# A nanobody against a pomegranate DUF4219 protein, step by step

The target was a DUF4219 domain-containing protein from Punica granatum, possibly a single domain of it.

Target sequence: MEAGSSSFPSMAPPMFDGENYQAWVVKMIAYMEGCDLWEVLENDYEVAPLHENPTMNQIKYYKEMTTRKAKVKSCLFATVSPTIFTRIMRYGSAKAIWDFLKSEYEID

Starting nanobody: QVQLQESGGGLVQPGGSLRLSCAASGRGADSNLMSWFRQAPGKEREFVAVALKIFGIKFYADSVQGRFTVSRDDAKNTVYLQMNSLKPEDTAVYYCAIIVDSGGDYADFYWGQGTQVTVSA

A model of the two together, with the target as the first chain:
């Protein structure tokens, strides 16, 4: 269960240490689909910044949408080794991380 | 805009312990990634540890794994670094950083001013 907890979902993501990208990516997509996070990464939706004096509903929506994006990114951090983490921590979105992992590791 | 205040540095003998603190304030203080870096004389700044708010994930550089523990108090927007079994090689200026998602290619890093840690006999 991933709802609102500071803990991982009930199942840990498949670990990626830089080897066997093709096997890992299939498992990782399935994992994110099971956690309702894959659509967030795949769609890579934008969340408009809050303007001055936002309503409570605007704040709630903004927080919900940005939290979902942050969860996907954190899930990607959780699936990689510490060595890979130091290479990806600089990227600004889950989509950027995903694209980097594909470009760096897909061939092999 | 976010402001970061480190504290807890000092002089300690090998094998000793120190606890660093970094309080974040202002807009962006409630950050998912709160981290520690260090820079020894003549060397580039290097990653030490990070604590993520989401899922409670923590990562450590290999050189400090098992000796340092990062933790956070989200009510105070504060990250801590408990440093045990200190070695002369740990001598450095320690920097707090928060890493903010930009939605683009690269995250934005916000740095504190640093706190000196010196490990010597």
């Amino acid at each position: 269960m991933e709802a609102g907890s500071s803990s991982f979902p009930s199942m840990a993501p498949p670990m990626f240490d830089g080897e066997n990208y093709q096997a890992w990516v299939v498992k990782m997509i399935a994992y994110m689909e099971g956690c309702d996070l894959w659509e967030v990464l795949e769609n890579d939706y934008e969340v408009a910044p809050l303007h001055e004096n936002p309503t409570m509903n605007q704040i709630k929506y903004y927080k919900e949408m940005t939290t979902r994006k942050a969860k996907v990114k954190s899930c990607l951090f959780a699936t990689v080794s510490p060595t890979i983490f130091t290479r990806i921590m600089r990227y600004g979105s889950a989509k950027a991380i995903w694209d980097f992992l594909k470009s760096e590791y897909e061939i092999d | 805009q976010v402001q970061l205040q480190e504290s807890g540095g000092g002089l300690v003998q090998p094998g000793g312990s120190l606890r660093l603190s970094c309080a974040a304030s202002g807009r962006g203080a409630d950050s998912n990634l709160m981290s520690w870096f260090r820079q020894a004389p003549g060397k580039e700044r290097e990653f030490v540890a990070v604590a993520l708010k989401i899922f409670g994930i923590k990562f450590y550089a290999d050189s400090v794994q098992g000796r340092f523990t990062v933790s956070r108090d989200d009510a105070k927007n504060t990250v801590y670094l408990q440093m045990n079994s200190l070695k002369p090689e740990d001598t450095a200026v320690y920097y707090c950083a928060i890493i903010v998602d930009s939605g683009g290619d690269y995250a934005d890093f916000y740095w504190g001013q640093g706190t000196q840690v010196t490990v010597s006999a």

Numbering is sequential along each chain, not an antibody scheme. All structures and binding outcomes here are computer predictions, not measurements.

The starting binder laid CDR1 and CDR2 along the target's helical stretch from A70 to A78, with framework F37 and F47 covering target F85, T86 and M89. In CDR3, D101 formed a salt bridge with target K73, and the backbone hydrogen-bonded to the target's R90–G92 loop. Each step mutated the best design so far, called the reference.

## Step 1: N32M/L52D/I54V/A107P

N32 had hydrogen-bonded to target S74, L52 and I54 had lined that helix, and A107 had bonded to the backbone of target R90. The mutations presumably made the binder far inferior to the reference. The pose shifted and both bonds vanished. Proline cannot donate a backbone hydrogen bond, and D52 left target F77, so several losses probably added up.

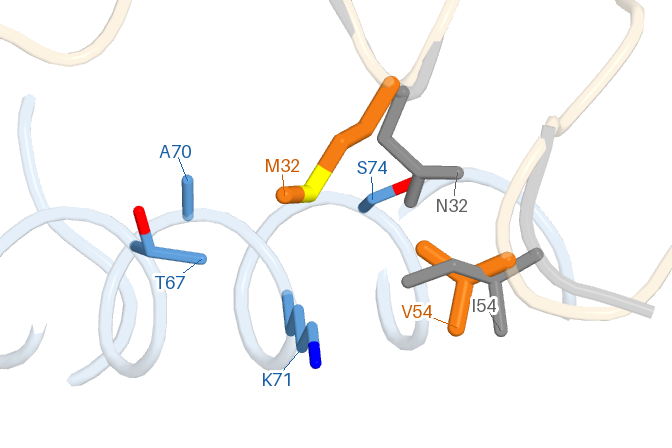
I54V and N32M near target A70, K71 and S74, with the old binder laid onto the new pose (old side chains gray, new orange, target blue). Here and below, any dashes link polar atoms that lie close in one sampled model; a bond that most other predictions lack is treated as absent in the text.

## Step 2: R27A/S102T/D105E/Y106I

R27 and S102 had no steady contact, D105 bonded to the backbone of target G92, and Y106 lay against target R90 and Y91. Binding rose, per the model, and this became the reference. I106 only grazed the loop, but T102 and G104 joined E105 in backbone bonds to G92, and G104 also reached target S93. Closer backbone pairing may explain the gain, though no single mutation can be credited.

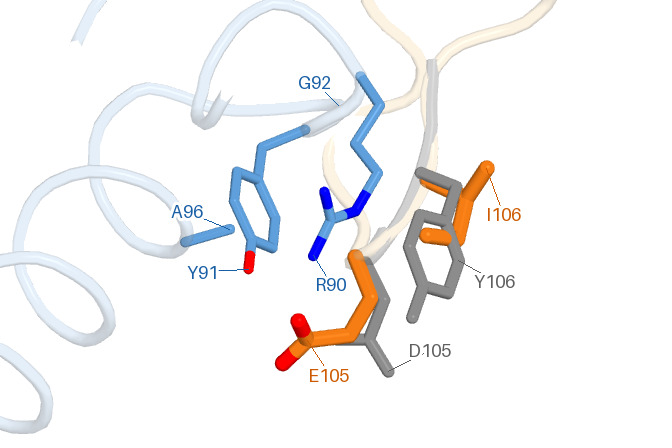
D105E and Y106I beside target R90, Y91 and G92.

## Step 3: N32E/I54P/F59L/A107I

Alongside the three positions revisited from step 1, F59 had covered target F77, P82 and F85. Predicted binding fell steeply, and no reliable pose emerged. Proline may have distorted CDR2 while leucine covered less of the hydrophobic patch, but the causes cannot be separated.

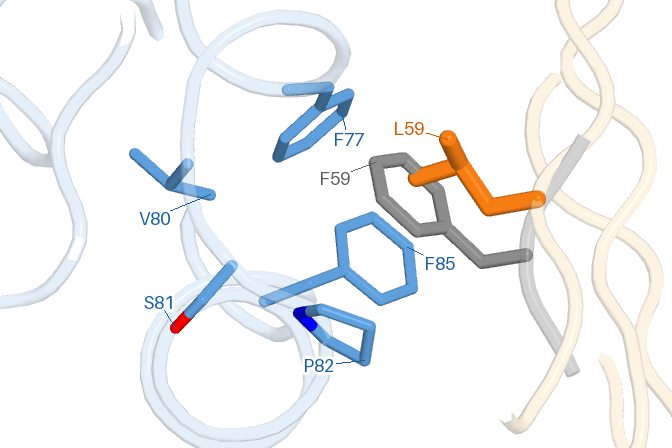
F59L near target F77, P82 and F85.

## Step 4: D101Y

D101 had paired with target K73. The variant was predicted to bind far more loosely than the reference. Tyrosine reached target K73, F77, Y91 and G92 and bonded to the M89 backbone, but the salt bridge went, as did the T102–G92 and G104–S93 bonds. Extra packing apparently could not replace the charge pair and the loop's fit.

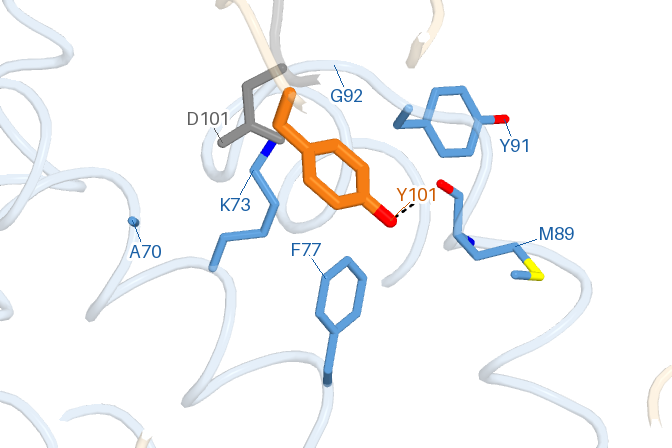
D101Y among target K73, F77, M89, Y91 and G92.

## Step 5: L52F/F55W/F59L

L52 had touched target S74 and F77; F55, target S7, F8, S74 and C75; and F59, the patch around target F85. Modelled affinity slipped. F52 kept its partners, but W55 traded S74 and C75 for P9 and K71, and L59 lost F77 and P82. The original side chains probably fitted these surfaces better.

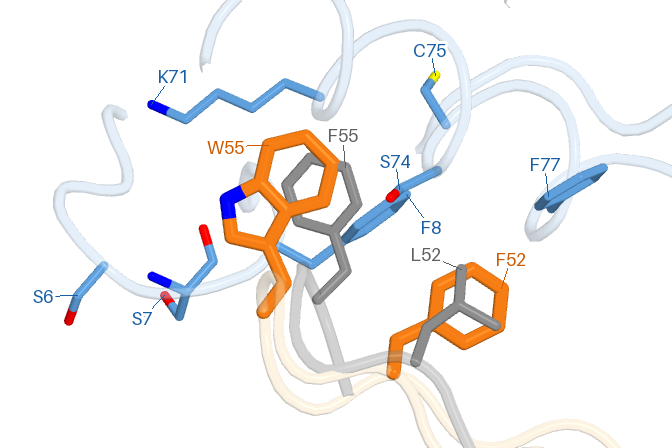
F55W and L52F near target F8, K71, S74 and F77.

## Step 6: G103S

G103, in CDR3, had bonded to the backbone of target G92. Serine did not appreciably move predicted binding, and the reference stayed. S103 found no steady partner and G104 lost bonds to target G92 and S93, while E105 settled against target Y91, perhaps an even trade.

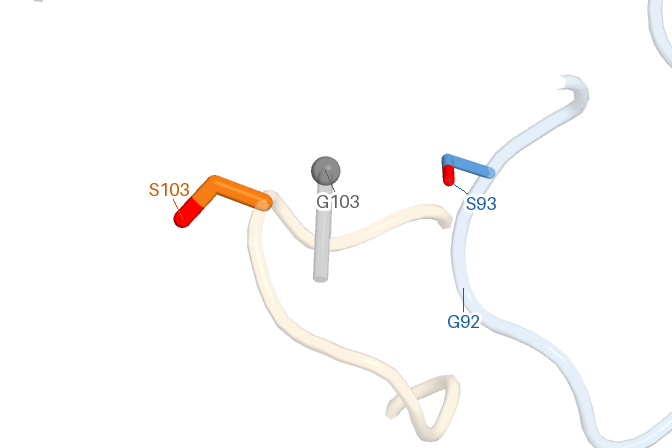
G103S beside target G92 and S93.

## Step 7: L33I

L33, in CDR1, had rested on target F77. Isoleucine presumably left the binder on par with the reference, and was not kept. It met the same ring, and I57 regained contact with target S74. Either aliphatic shape seemed to serve.

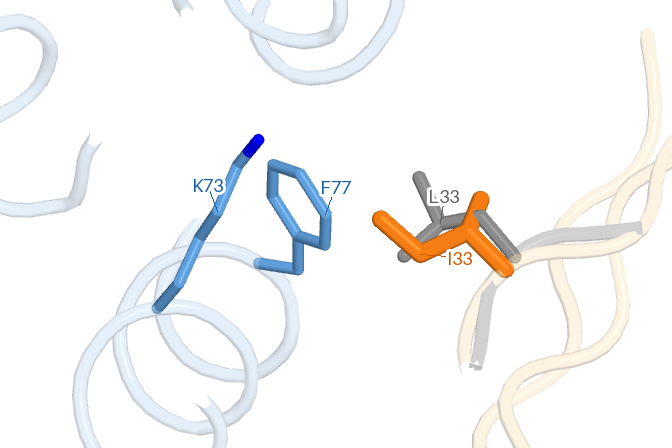
L33I near target K73 and F77.

## Step 8: L33I/L52I/I99T

Both leucines had contacted target F77, L52 also touched S74, and I99 only brushed target M89. Modelled binding rose, making this the reference. Both isoleucines held F77, and T99 remained marginal. Since L33I alone was neutral, the gain probably involved L52I, I99T or the combination; the contacts do little to explain it.

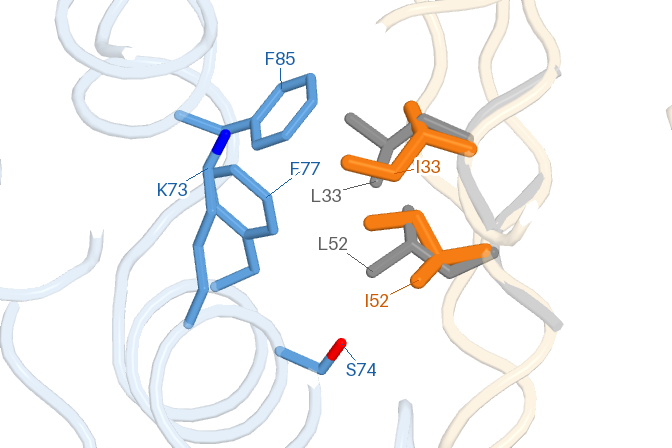
L52I and L33I around target S74 and F77.

## Step 9: I33A/G103P/D108E

I33 had lain on target F77, G103 had bonded to target G92, and D108 had no steady partner. Predicted binding was much reduced. None of the new residues made steady contact, and T102 and G104 lost their bonds to G92. Alanine was likely too short for F77, and proline may have bent CDR3 away.

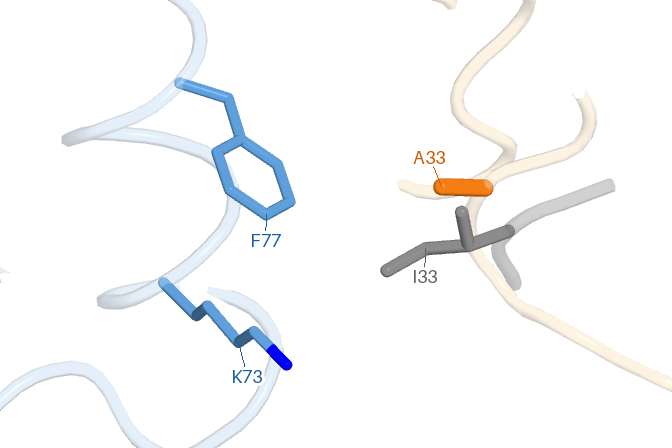
I33A near target K73 and F77.

## Step 10: I33L/V50W/G103L/G104Q

I33 and V50 had sat against target F77 and F85 respectively, and the glycines had paired with the target backbone at G92 and S93. This variant was computed to be a far looser binder, with no dependable pose. Leucine had already served at 33, so suspicion falls on the bulky tryptophan or the loss of both flexible glycines.

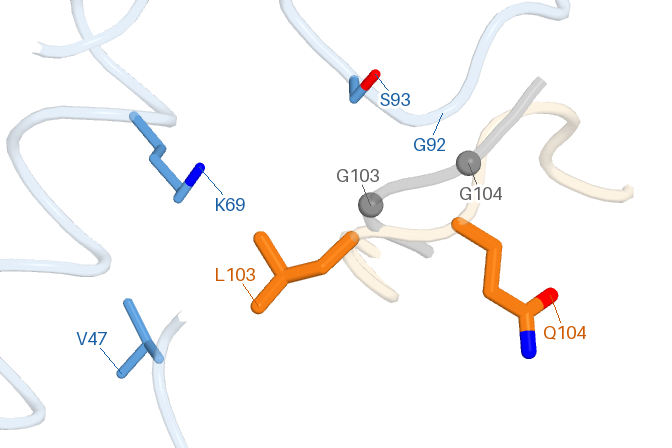
G104Q and G103L near target K69, G92 and S93.

## Step 11: N32F/F55Y/D101K/I106D

N32 had bonded to target S74, F55 had touched target S7, S74 and C75, D101 had paired with target K73, and I106 had skimmed the target loop. Expected affinity dropped sharply, and the model could not settle on a pose. Lysine facing K73 would swap attraction for repulsion, a plausible but unisolated cause.

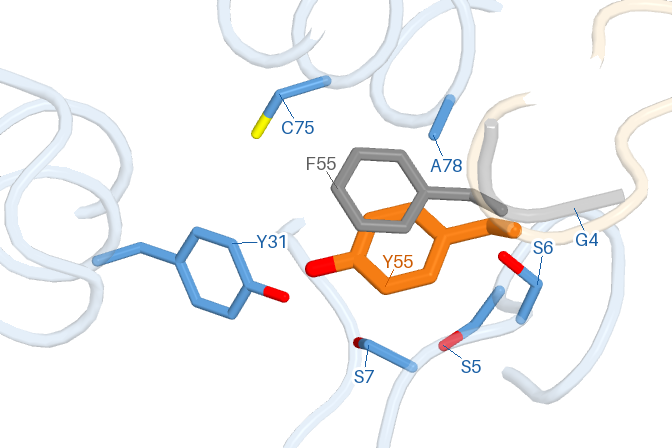
F55Y near target S7, Y31 and C75, with the variant laid onto the earlier design's pose.

## Step 12: I54F/E105L/A107Y

I54 had covered target A70, K71 and S74, while E105 and A107 bonded to the target backbone at G92 and R90. The mutations badly impaired predicted binding. Both backbone bonds survived and Y107 added more, but F54 traded S74 for T67, and D101 lost its salt bridge. As in step 4, larger side chains may have gained contacts at that pair's expense.

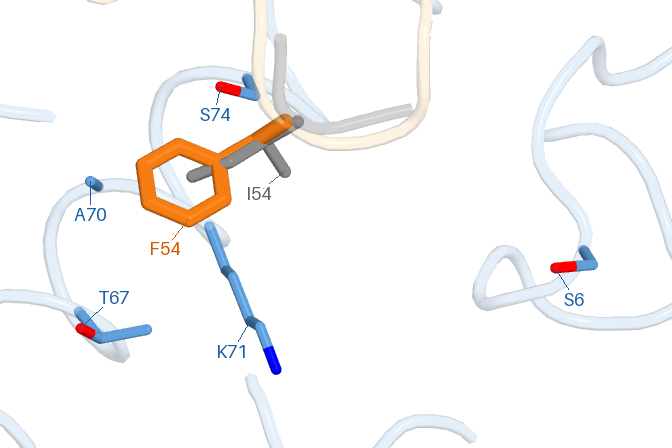
I54F beside target T67, A70, K71 and S74.

## Step 13: G103S

G103 still bonded to target G92, now in the step 8 background. Serine presumably made this binder superior to the reference, and was kept. S103 grazed target E46, G104 lost its backbone bonds, E105 met target Y91, and F55 regained target K71. These changes resemble step 6, so they hardly explain the different outcome; the background may have mattered.

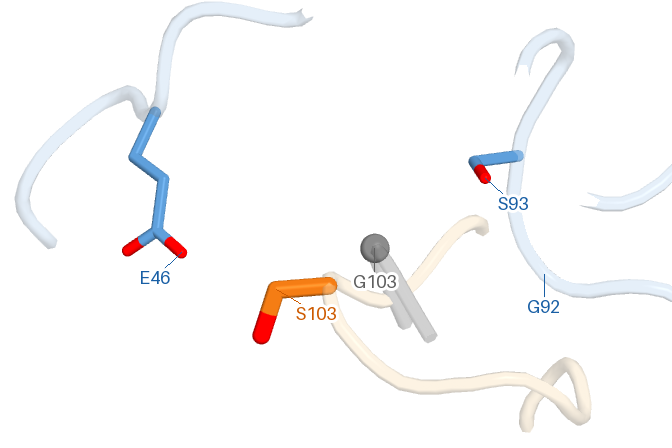
G103S near target E46, G92 and S93.

## Step 14: V50M

V50, in CDR2, had rested against target F85. With methionine, binding dropped heavily, per the model. M50 also reached target M89, but binder F47, I57 and F59 lost target T86, A78 and P82 respectively. The longer side chain probably wedged the surfaces apart.

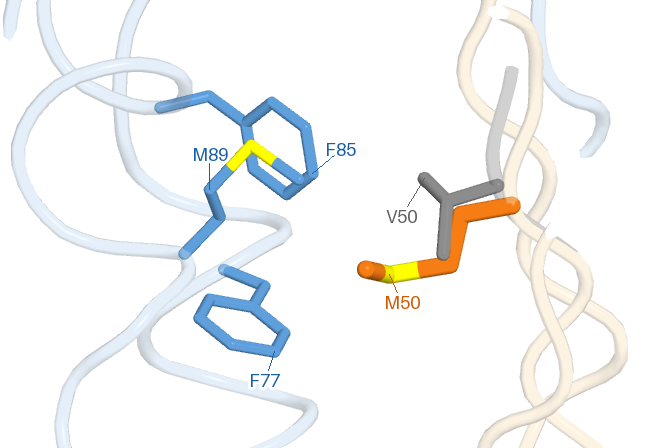
V50M among target F77, F85 and M89.

## Step 15: I33N/I52E/F59M/E105D

I33, I52 and F59 had surrounded target F77, and E105 had engaged target Y91 and G92. Predicted binding was greatly reduced, with no credible pose. Placing an amide and a charge against an aromatic ring probably undid the hydrophobic core.

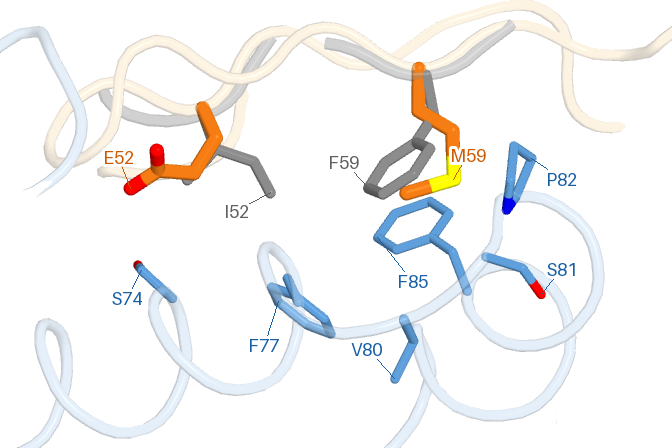
F59M and I52E near target F77, P82 and F85, with the variant laid onto the earlier design's pose.

## Step 16: V50I/G56I/I57V

V50 had touched target F85, G56 had brushed target S6, and I57 had spanned target S74 and A78. The result was predicted to bind much more weakly. I50 kept F85, I56 found no steady partner, and V57 lost S74. Such small contact changes explain little; crowding at 50 or backbone strain at 56 is possible.

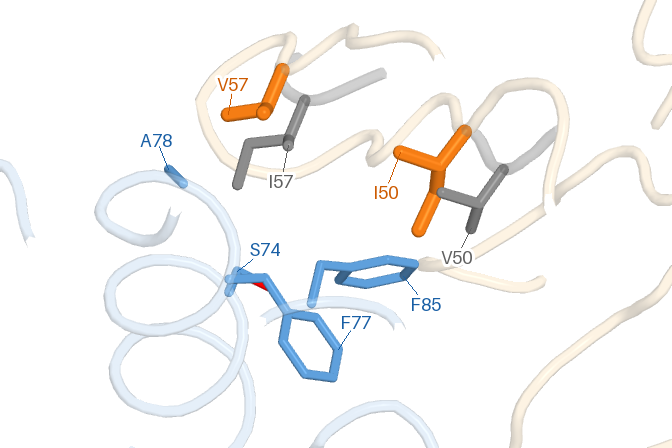
I57V and V50I near target S74, A78 and F85.

## Step 17: A27R/T99L/T102S

A27 had no steady contact, T99 lightly touched target M89, and T102 bonded to the backbone of target G92. Computed affinity fell a long way. R27 stayed clear and L99 pressed against M89, but S102 lost its bond and E105 left target Y91. CDR3 may have loosened, though the mutations were not tested separately.

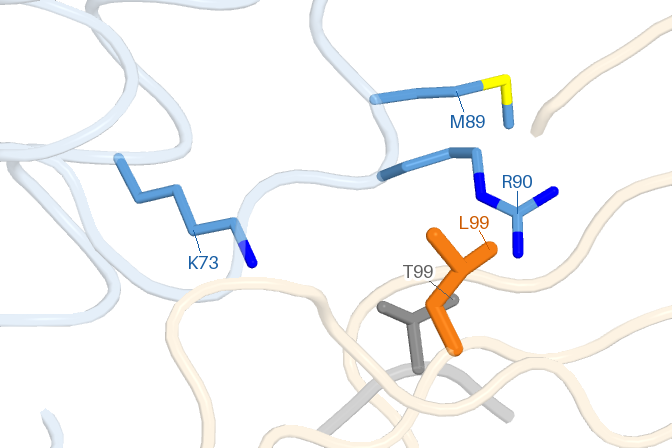
T99L near target K73, M89 and R90.

## What the target wants

The best design came from step 13 and carried R27A/L33I/L52I/I99T/S102T/G103S/D105E/Y106I. It was predicted to bind far better than the start, with a confidently modelled interface.

Final sequence: QVQLQESGGGLVQPGGSLRLSCAASGAGADSNIMSWFRQAPGKEREFVAVAIKIFGIKFYADSVQGRFTVSRDDAKNTVYLQMNSLKPEDTAVYYCAITVDTSGEIADFYWGQGTQVTVSA

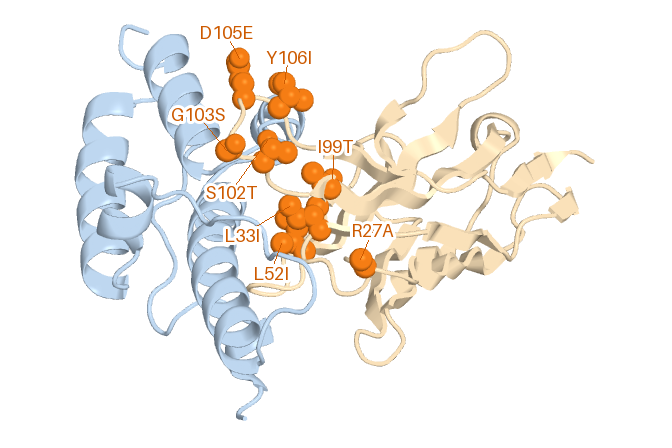
The final complex, target pale blue and binder pale orange, with side chains that differ from the start as orange spheres.

The predictions favor a snug hydrophobic face over target F77, F85 and M89: isoleucine or leucine at binder 33 and 52, compact valine at 50, and phenylalanine at 37, 47 and 59. Along the target helix, the best design kept N32 bonded to S74, with I54, F55 and I57 packed nearby.

In CDR3, they favor aspartate at 101 opposite target K73, and backbone pairing from T102, E105 and A107 to target G92 and R90. Small residues at 99, 103 and 104 appear to suit that arrangement.

They disfavor extra bulk at 50 and loss of the salt bridge. Less certainly, since these came in combinations, they disfavor polar or very short residues against target F77, and prolines in the contacting loops. Added contacts repeatedly failed to help when existing ones were displaced.